The site on ThiS, a sulfur carrier protein from Pseudomonadota, poses a problem of mixed chemistry. Small alanine and valine side chains on its strands lie beside a loop phenylalanine and two prolines, with charged residues close by. A binder has to cover the nonpolar surface while accommodating those charges.

The target sequence is: MHISVNGQLTELNGSAKKTPRLDRVLVDLGYRDRKVAVAVNETFVPRAAWADRLIESGDRLDVVAPIQGG

The starting binder is an antibody Fv, with its heavy chain (HC) and light chain (LC) each numbered sequentially: VH: QITLKESGPTLVKPTQTLTLTCTFSGFSFSDSFIQISWIRQPPGKALEWLASIGDGFGKENNPSLKSRLTVTKDTSKNQVVLTMTNMDPVDTATYYCARIDYDLEGYGAIDIWGQGTLVTVSS VL: DIQMTQSPSSLSTSVGDRVTITCRASQDIKKALAWYQQKPGKAPKLLIYAASTLQSGVASRFSGSGSGTDFTFTISSLQPEDVATYFCQQNFSFPLTFGQGTKLEIK

A model of the two together, with the target as the first chain:
């Protein structure tokens, strides 16, 4: 399946599911154990809801680490 | 200190468009875990979330009202603006500007509320 | 949409009494639940987030518990200044939704 991650077309491999969970997608994208803010199709998804948000082909993900403050 | 203050008209006629401005200070809107939300409360009734907006991403309108709502921001002025079209007497409520911090143990909450502004819709 | 149902809708009790308010979510929200206090004519104030974590500056007589669908808010010993309406709110998914509130009064 294909999604957009931070504006880049990204192919997801290795899942037999047509609609993988966002928490699994984030691990597959290299965000395991990282503190990040996530939006899907411009809708913010709280960390508590990542395991319940199913990702579909064509979804747009924005994944952002918190800005280090001075 | 962190502050949020609502400003705009307190009386609107039916069918008119309401524009409310939230002016905030004391925190960075560039934090990806922070959103500004609009929430209303009709007199004597429950709170209703209307819309949220973050910096750069994260924008959501209540689907029951989404065709009527526009939320925008001007970070250079520390402002978030709610526009709500086709006002009706049932929209009479106190309108709050509020901050959601999503980094509270990964669950989030509304940690700062403005004082609210009562908007009355009548002819 | 996730419905939040509070019980009771109103409660009248005495200073020093233990107060218990419940909130039920229409689906599993994990611990994505907050409790707010609202005094007449004032904006709500955050008391508890993540179901059980006390917000900074909030008195320790306030507490919360639960996860999933069933949540409890407790005032261990009611004080006169605790007269208010209390709301739960889920922050699990949009639209964000609130309980209808519990009006707390002193006898």
């Amino acid at each position: 399946m294909h999604i957009s991650v931070n504006g880049q077309l990204t192919e997801l491999n290795g899942s037999a599911k047509k609609t993988p969970r966002l928490d699994r997608v984030l691990v597959d994208l290299g965000y395991r154990d990282r503190k990040v803010a996530v939006a899907v199709n411009e809708t913010f998804v709280p960390r508590a809801a990542w395991a319940d948000r199913l990702i579909e082909s064509g979804d747009r993900l924005d994944v952002v680490a918190p800005i280090q403050g001075g | 200190q962190i502050t949020l203050k609502e400003s705009g008209p307190t009386l609107v006629k039916p069918t008119q468009t309401l524009t409310l401005t939230c002016t905030f200070s004391g925190f960075s809107f560039s934090d990806s875990f922070i959103q500004i939300s609009w929430i209303r409360q009709p007199p004597g009734k429950a709170l209703e979330w209307l819309a949220s907006i973050g910096d750069g991403f994260g924008k959501e309108n209540n689907p029951s009202l989404k065709s009527r709502l526009t939320v925008t921001k001007d970070t250079s002025k520390n402002q978030v603006v709610l526009t709500m079209t086709n006002m009706d007497p049932v929209d009479t409520a106190t309108y709050y500007c509020a901050r959601i911090d999503y980094d509270l143990e990964g669950y989030g909450a509304i940690d700062i509320w403005g004082q609210g502004t009562l908007v009355t819709v009548s002819s | 949409d996730i419905q939040m149902t509070q019980s009771p809708s109103s409660l009248s009790t005495s200073v020093g009494d233990r107060v218990t308010i419940t909130c039920r979510a229409s689906q599993d929200i994990k611990k994505a639940l907050a409790w707010y206090q609202q005094k007449p004519g004032k904006a709500p104030k955050l008391l508890i987030y993540a179901a059980s974590t006390l917000q900074s500056g909030v008195a320790s007589r306030f507490s919360g518990s639960g996860s999933g669908t069933d949540f409890t808010f407790t005032i261990s010993s009611l004080q006169p200044e605790d007269v208010a309406t209390y709301f739960c709110q889920q922050n699990f998914s949009f639209p964000l939704t609130f309980g209808q509130g519990t009006k707390l009064e002193i006898k």

Residues with no chain label belong to ThiS. All structures and outcomes here come from computation, not experiment. Each step makes one change to the template, meaning the best design so far.

Assuming the binder acquires HC Y107H, the complex is predicted to be less stable. The CDR-H3 tyrosine rests against A48 on a target helix. Histidine is smaller and more polar and may cover that methyl group less well, but the variant cannot be placed reliably, so its contacts are unknown.

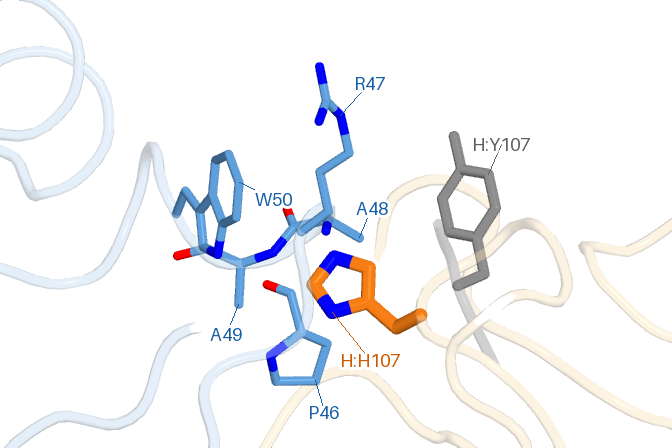
HC Y107H overlaid on the template's pose, with the old side chain gray, the new one orange and target residues P46 to W50 blue. Each close-up shows one of several predicted models, with close polar atoms joined by dashes; some don't hold up in repeat predictions, and the text doesn't count them.

HC F33L likely makes a poorer binder than the template. This CDR-H1 phenylalanine spans K35, V36, A37 and P66. The model gives no dependable pose for the variant, though leucine plausibly covers less of that patch than a flat ring does.

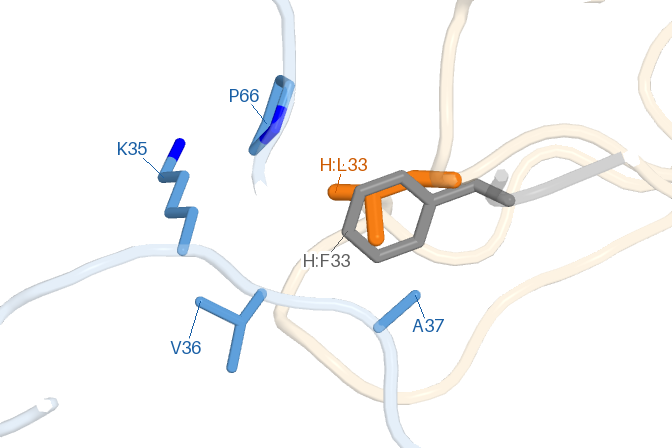
HC F33L beside target residues K35, V36, A37 and P66.

With LC K30F, predicted affinity falls relative to the template. The CDR-L1 lysine forms a salt bridge with D52, which phenylalanine cannot do. Losing the charge pair is a reasonable explanation, although the new binding geometry is uncertain.

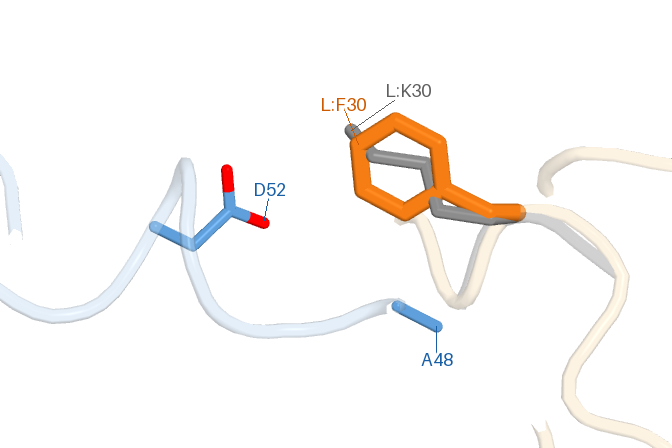
LC K30F overlaid on the template's pose, near target residues A48 and D52.

The computed effect of HC G58H is negative for binding. This CDR-H2 glycine only grazes E42 and F44, and the variant has no trustworthy pose, so contacts explain little. The loop may need glycine's small size or backbone freedom.

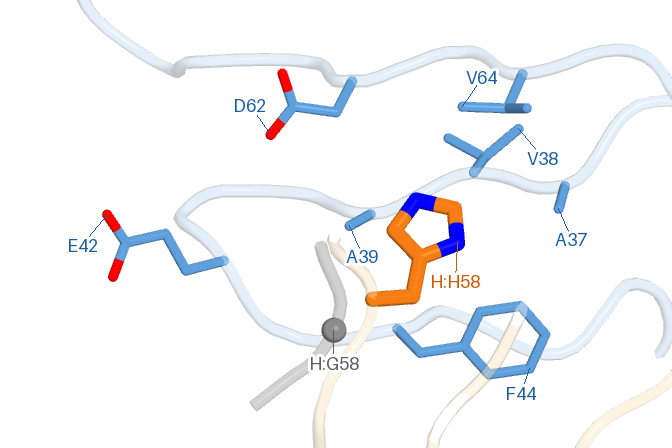
HC G58H with nearby target residues, including E42 and F44.

If the binder takes on HC S32G, the complex is expected to lose stability. The CDR-H1 serine lies against V64. Glycine removes that side chain and may loosen the loop, but its placement is unresolved. The starting design remains the template.

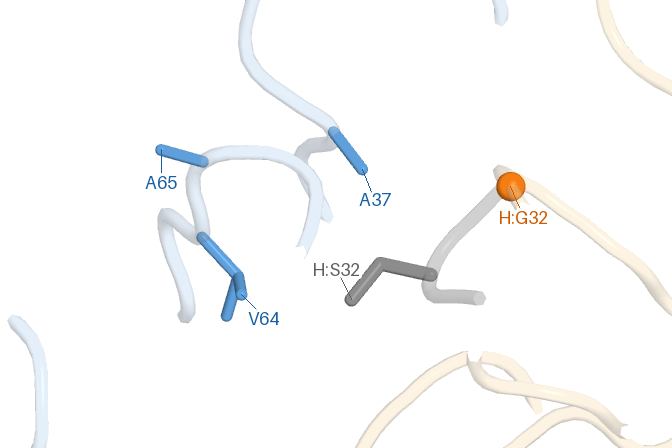
HC S32G overlaid on the template's pose, near target residues A37, V64 and A65.

HC Y102F is predicted to give a far better binder, and it becomes the template. Both rings sit against F44 and P46, so the contacts alone do not explain the gain. One inference is that this nonpolar patch suits a CDR-H3 ring with no hydroxyl, a group that is costly to pull out of water.

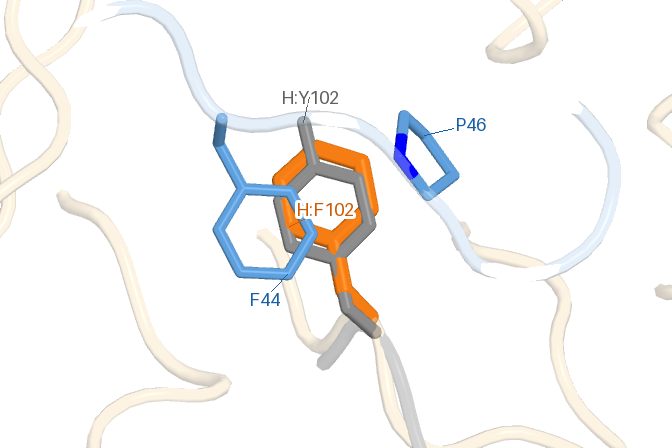
HC Y102F beside target residues F44 and P46.

For HC G58Q, modelled affinity drops far below the template's. In the current template, the glycine makes a backbone-to-backbone hydrogen bond with E42. The glutamine variant yields no reliable pose, but as with histidine, a side chain may crowd the interface or distort the loop.

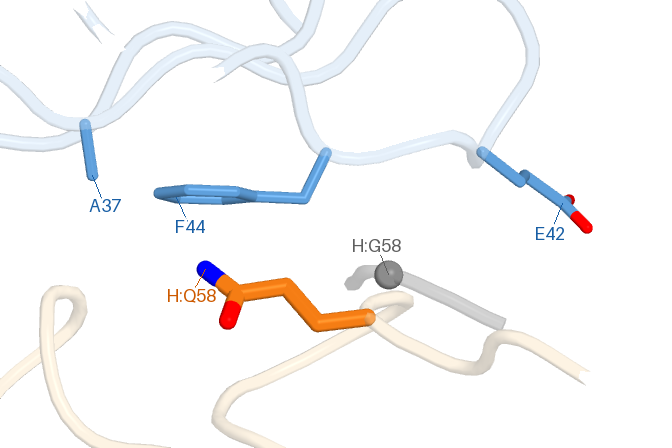
HC G58Q near target residues A37, E42 and F44.

Computed against the template, HC S32P is strongly positive for binding and is carried forward. Serine touches only V64, whereas proline also reaches A37 and P66. Its nonpolar ring suits these neighbors, and its restricted backbone may help hold CDR-H1 in shape.

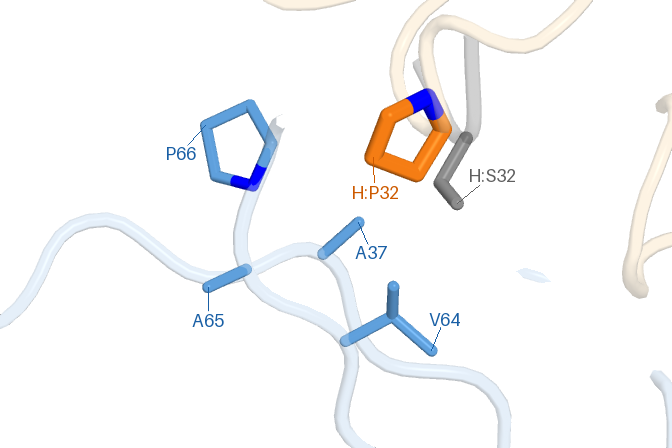
HC S32P beside target residues A37, V64, A65 and P66.

With HC F33Y in place, the complex is predicted to be less stable. Tyrosine keeps the packing against K35, A37 and P66, but at V36 it trades packing for a hydrogen bond to the backbone. That bond may not repay the cost of stripping water from the hydroxyl.

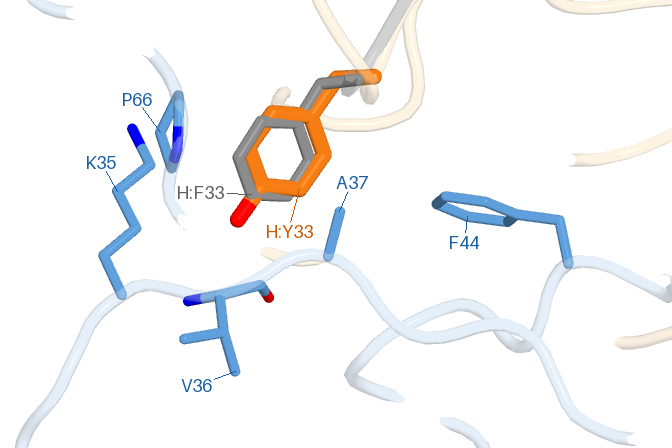
HC F33Y among target residues K35, V36, A37, F44 and P66.

HC G106L is expected to bind more poorly than the template. The CDR-H3 glycine forms a main-chain hydrogen bond with the backbone of A48. Leucine loses that bond and leans on R47, which suggests that a side chain disturbs the loop's close approach to the helix.

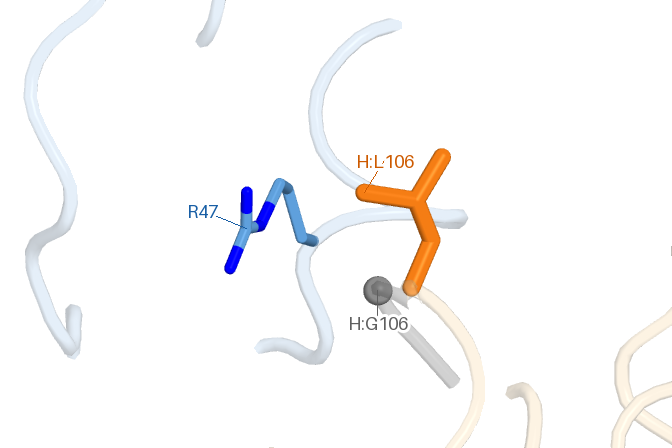
HC G106L beside target residue R47.

The HC G106E variant shows decreased predicted affinity. Glutamate keeps the A48 backbone bond and adds both packing and a salt bridge with R47, so the contacts do not account for the result. Taken with the leucine variant, it suggests that glycine's compactness or flexibility matters beyond the bond itself.

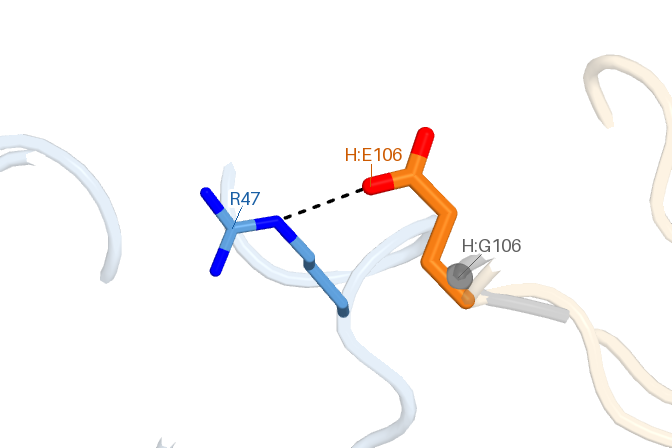
HC G106E beside target residue R47.

The computed outcome of HC F57L is positive for binding, and the change joins the template. In CDR-H2, leucine keeps phenylalanine's contacts with A37, V38, A39, F44 and V64 and also meets D62. Phenylalanine reaches D62 in the starting design too, so the gain may owe more to how a smaller, branched side chain fits against the strands.

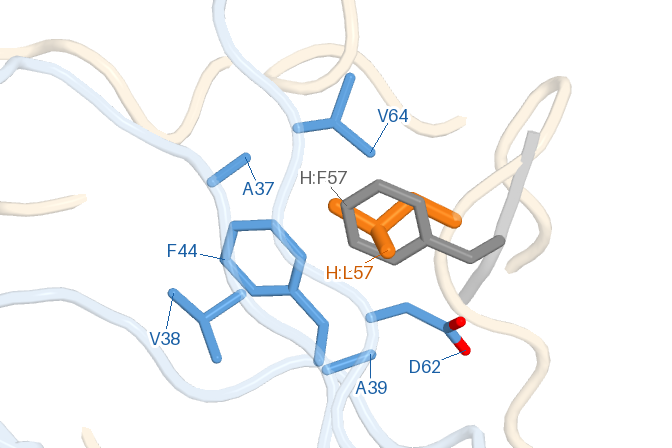
HC F57L among target residues A37, V38, A39, F44, D62 and V64.

Assuming the binder acquires HC K59M, the modelled complex is about as stable as before. Lysine's backbone hydrogen bond with E42 gives way to a marginal contact, suggesting that neither this bond nor the charge is decisive. The template keeps its lysine.

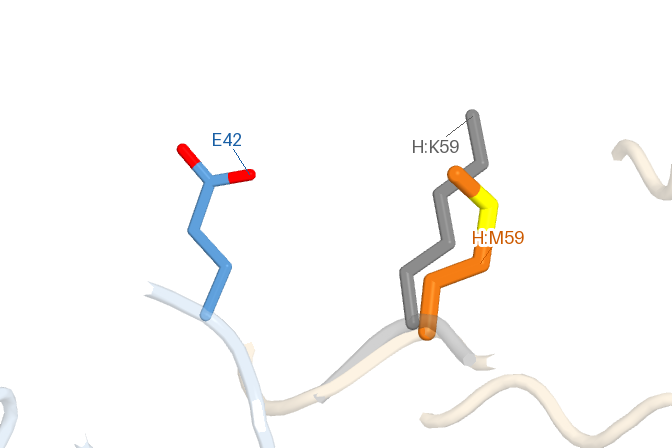
HC K59M beside target residue E42.

HC F33I is predicted to make a far poorer binder. Of the ring's contacts with K35, V36, A37 and P66, isoleucine retains only A37. It branches close to the backbone and appears unable to stretch across the patch.

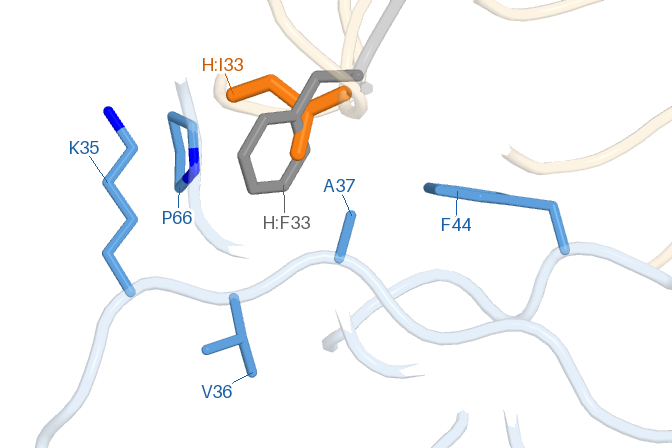
HC F33I among target residues K35, V36, A37, F44 and P66.

With HC P32G, computed affinity falls sharply. Proline's packing against A37, V64 and P66 is replaced by faint contact with A37 and F44. As with the earlier glycine here, lost surface and a looser loop are both plausible causes.

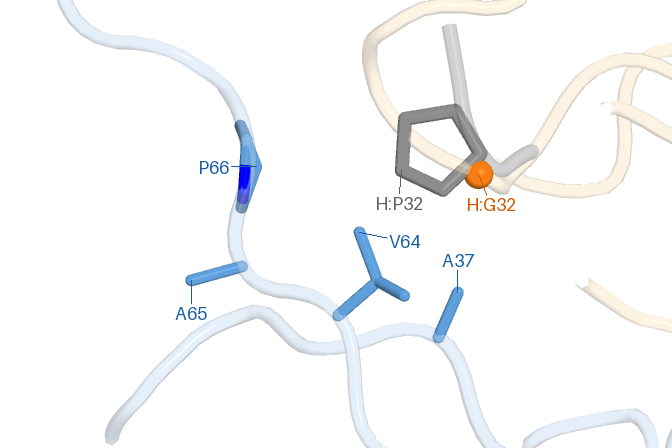
HC P32G beside target residues A37, V64, A65 and P66.

Computed on the current template, HC F33L is negative for binding. Leucine holds K35 and A37 and picks up F44, but lets go of V36 and P66. The backbone bond between HC G106 and A48 also disappears, so the change may shift how the binder sits beyond CDR-H1.

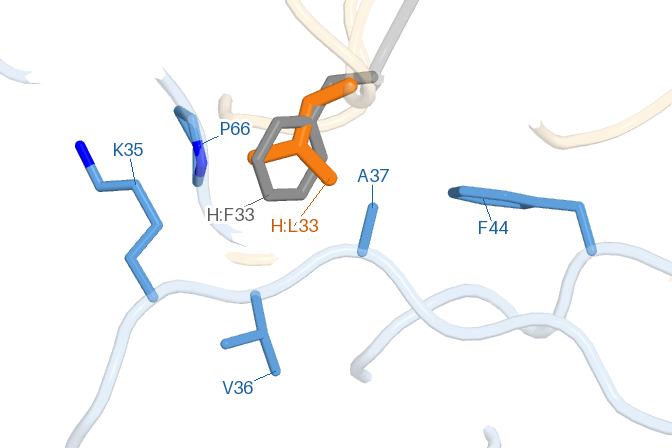
HC F33L among target residues K35, V36, A37, F44 and P66.

The best design of the series carries HC S32P, HC F57L and HC Y102F, and it ranks far above the start with a confidently predicted interface. Its sequence is: VH: QITLKESGPTLVKPTQTLTLTCTFSGFSFSDPFIQISWIRQPPGKALEWLASIGDGLGKENNPSLKSRLTVTKDTSKNQVVLTMTNMDPVDTATYYCARIDFDLEGYGAIDIWGQGTLVTVSS VL: DIQMTQSPSSLSTSVGDRVTITCRASQDIKKALAWYQQKPGKAPKLLIYAASTLQSGVASRFSGSGSGTDFTFTISSLQPEDVATYFCQQNFSFPLTFGQGTKLEIK

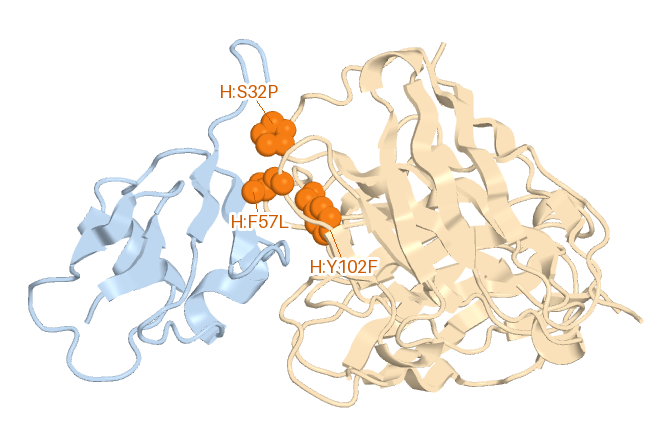
The whole final complex, with ThiS pale blue, the binder pale orange and the side chains that differ from the start as orange spheres.

The predictions favor closely fitted nonpolar side chains at the center of this site. These are proline at HC 32 against A37, V64 and P66, leucine at HC 57 across the strands, and phenylalanine at HC 102 against F44 and P46. At HC 33 they favor phenylalanine, which spans K35, V36, A37 and P66 and outranks tyrosine, leucine and isoleucine.

Along the helix, they favor keeping lysine at LC 30 opposite D52 and tyrosine at HC 107 against A48, though each is compared with only one alternative. Elsewhere, HC 59 tolerates methionine. The modelled interface also includes HC E60 at T43 and F44, HC D103 paired with K35, LC F92 on the helix and LC F94 on F44, none of which is varied.

The predictions argue against adding a hydroxyl to the rings at HC 33 and HC 102, placing glycine at HC 32, or replacing the glycines at HC 58 and HC 106 with sizable side chains. On this surface, an extra hydrogen bond or salt bridge does not by itself improve predicted binding.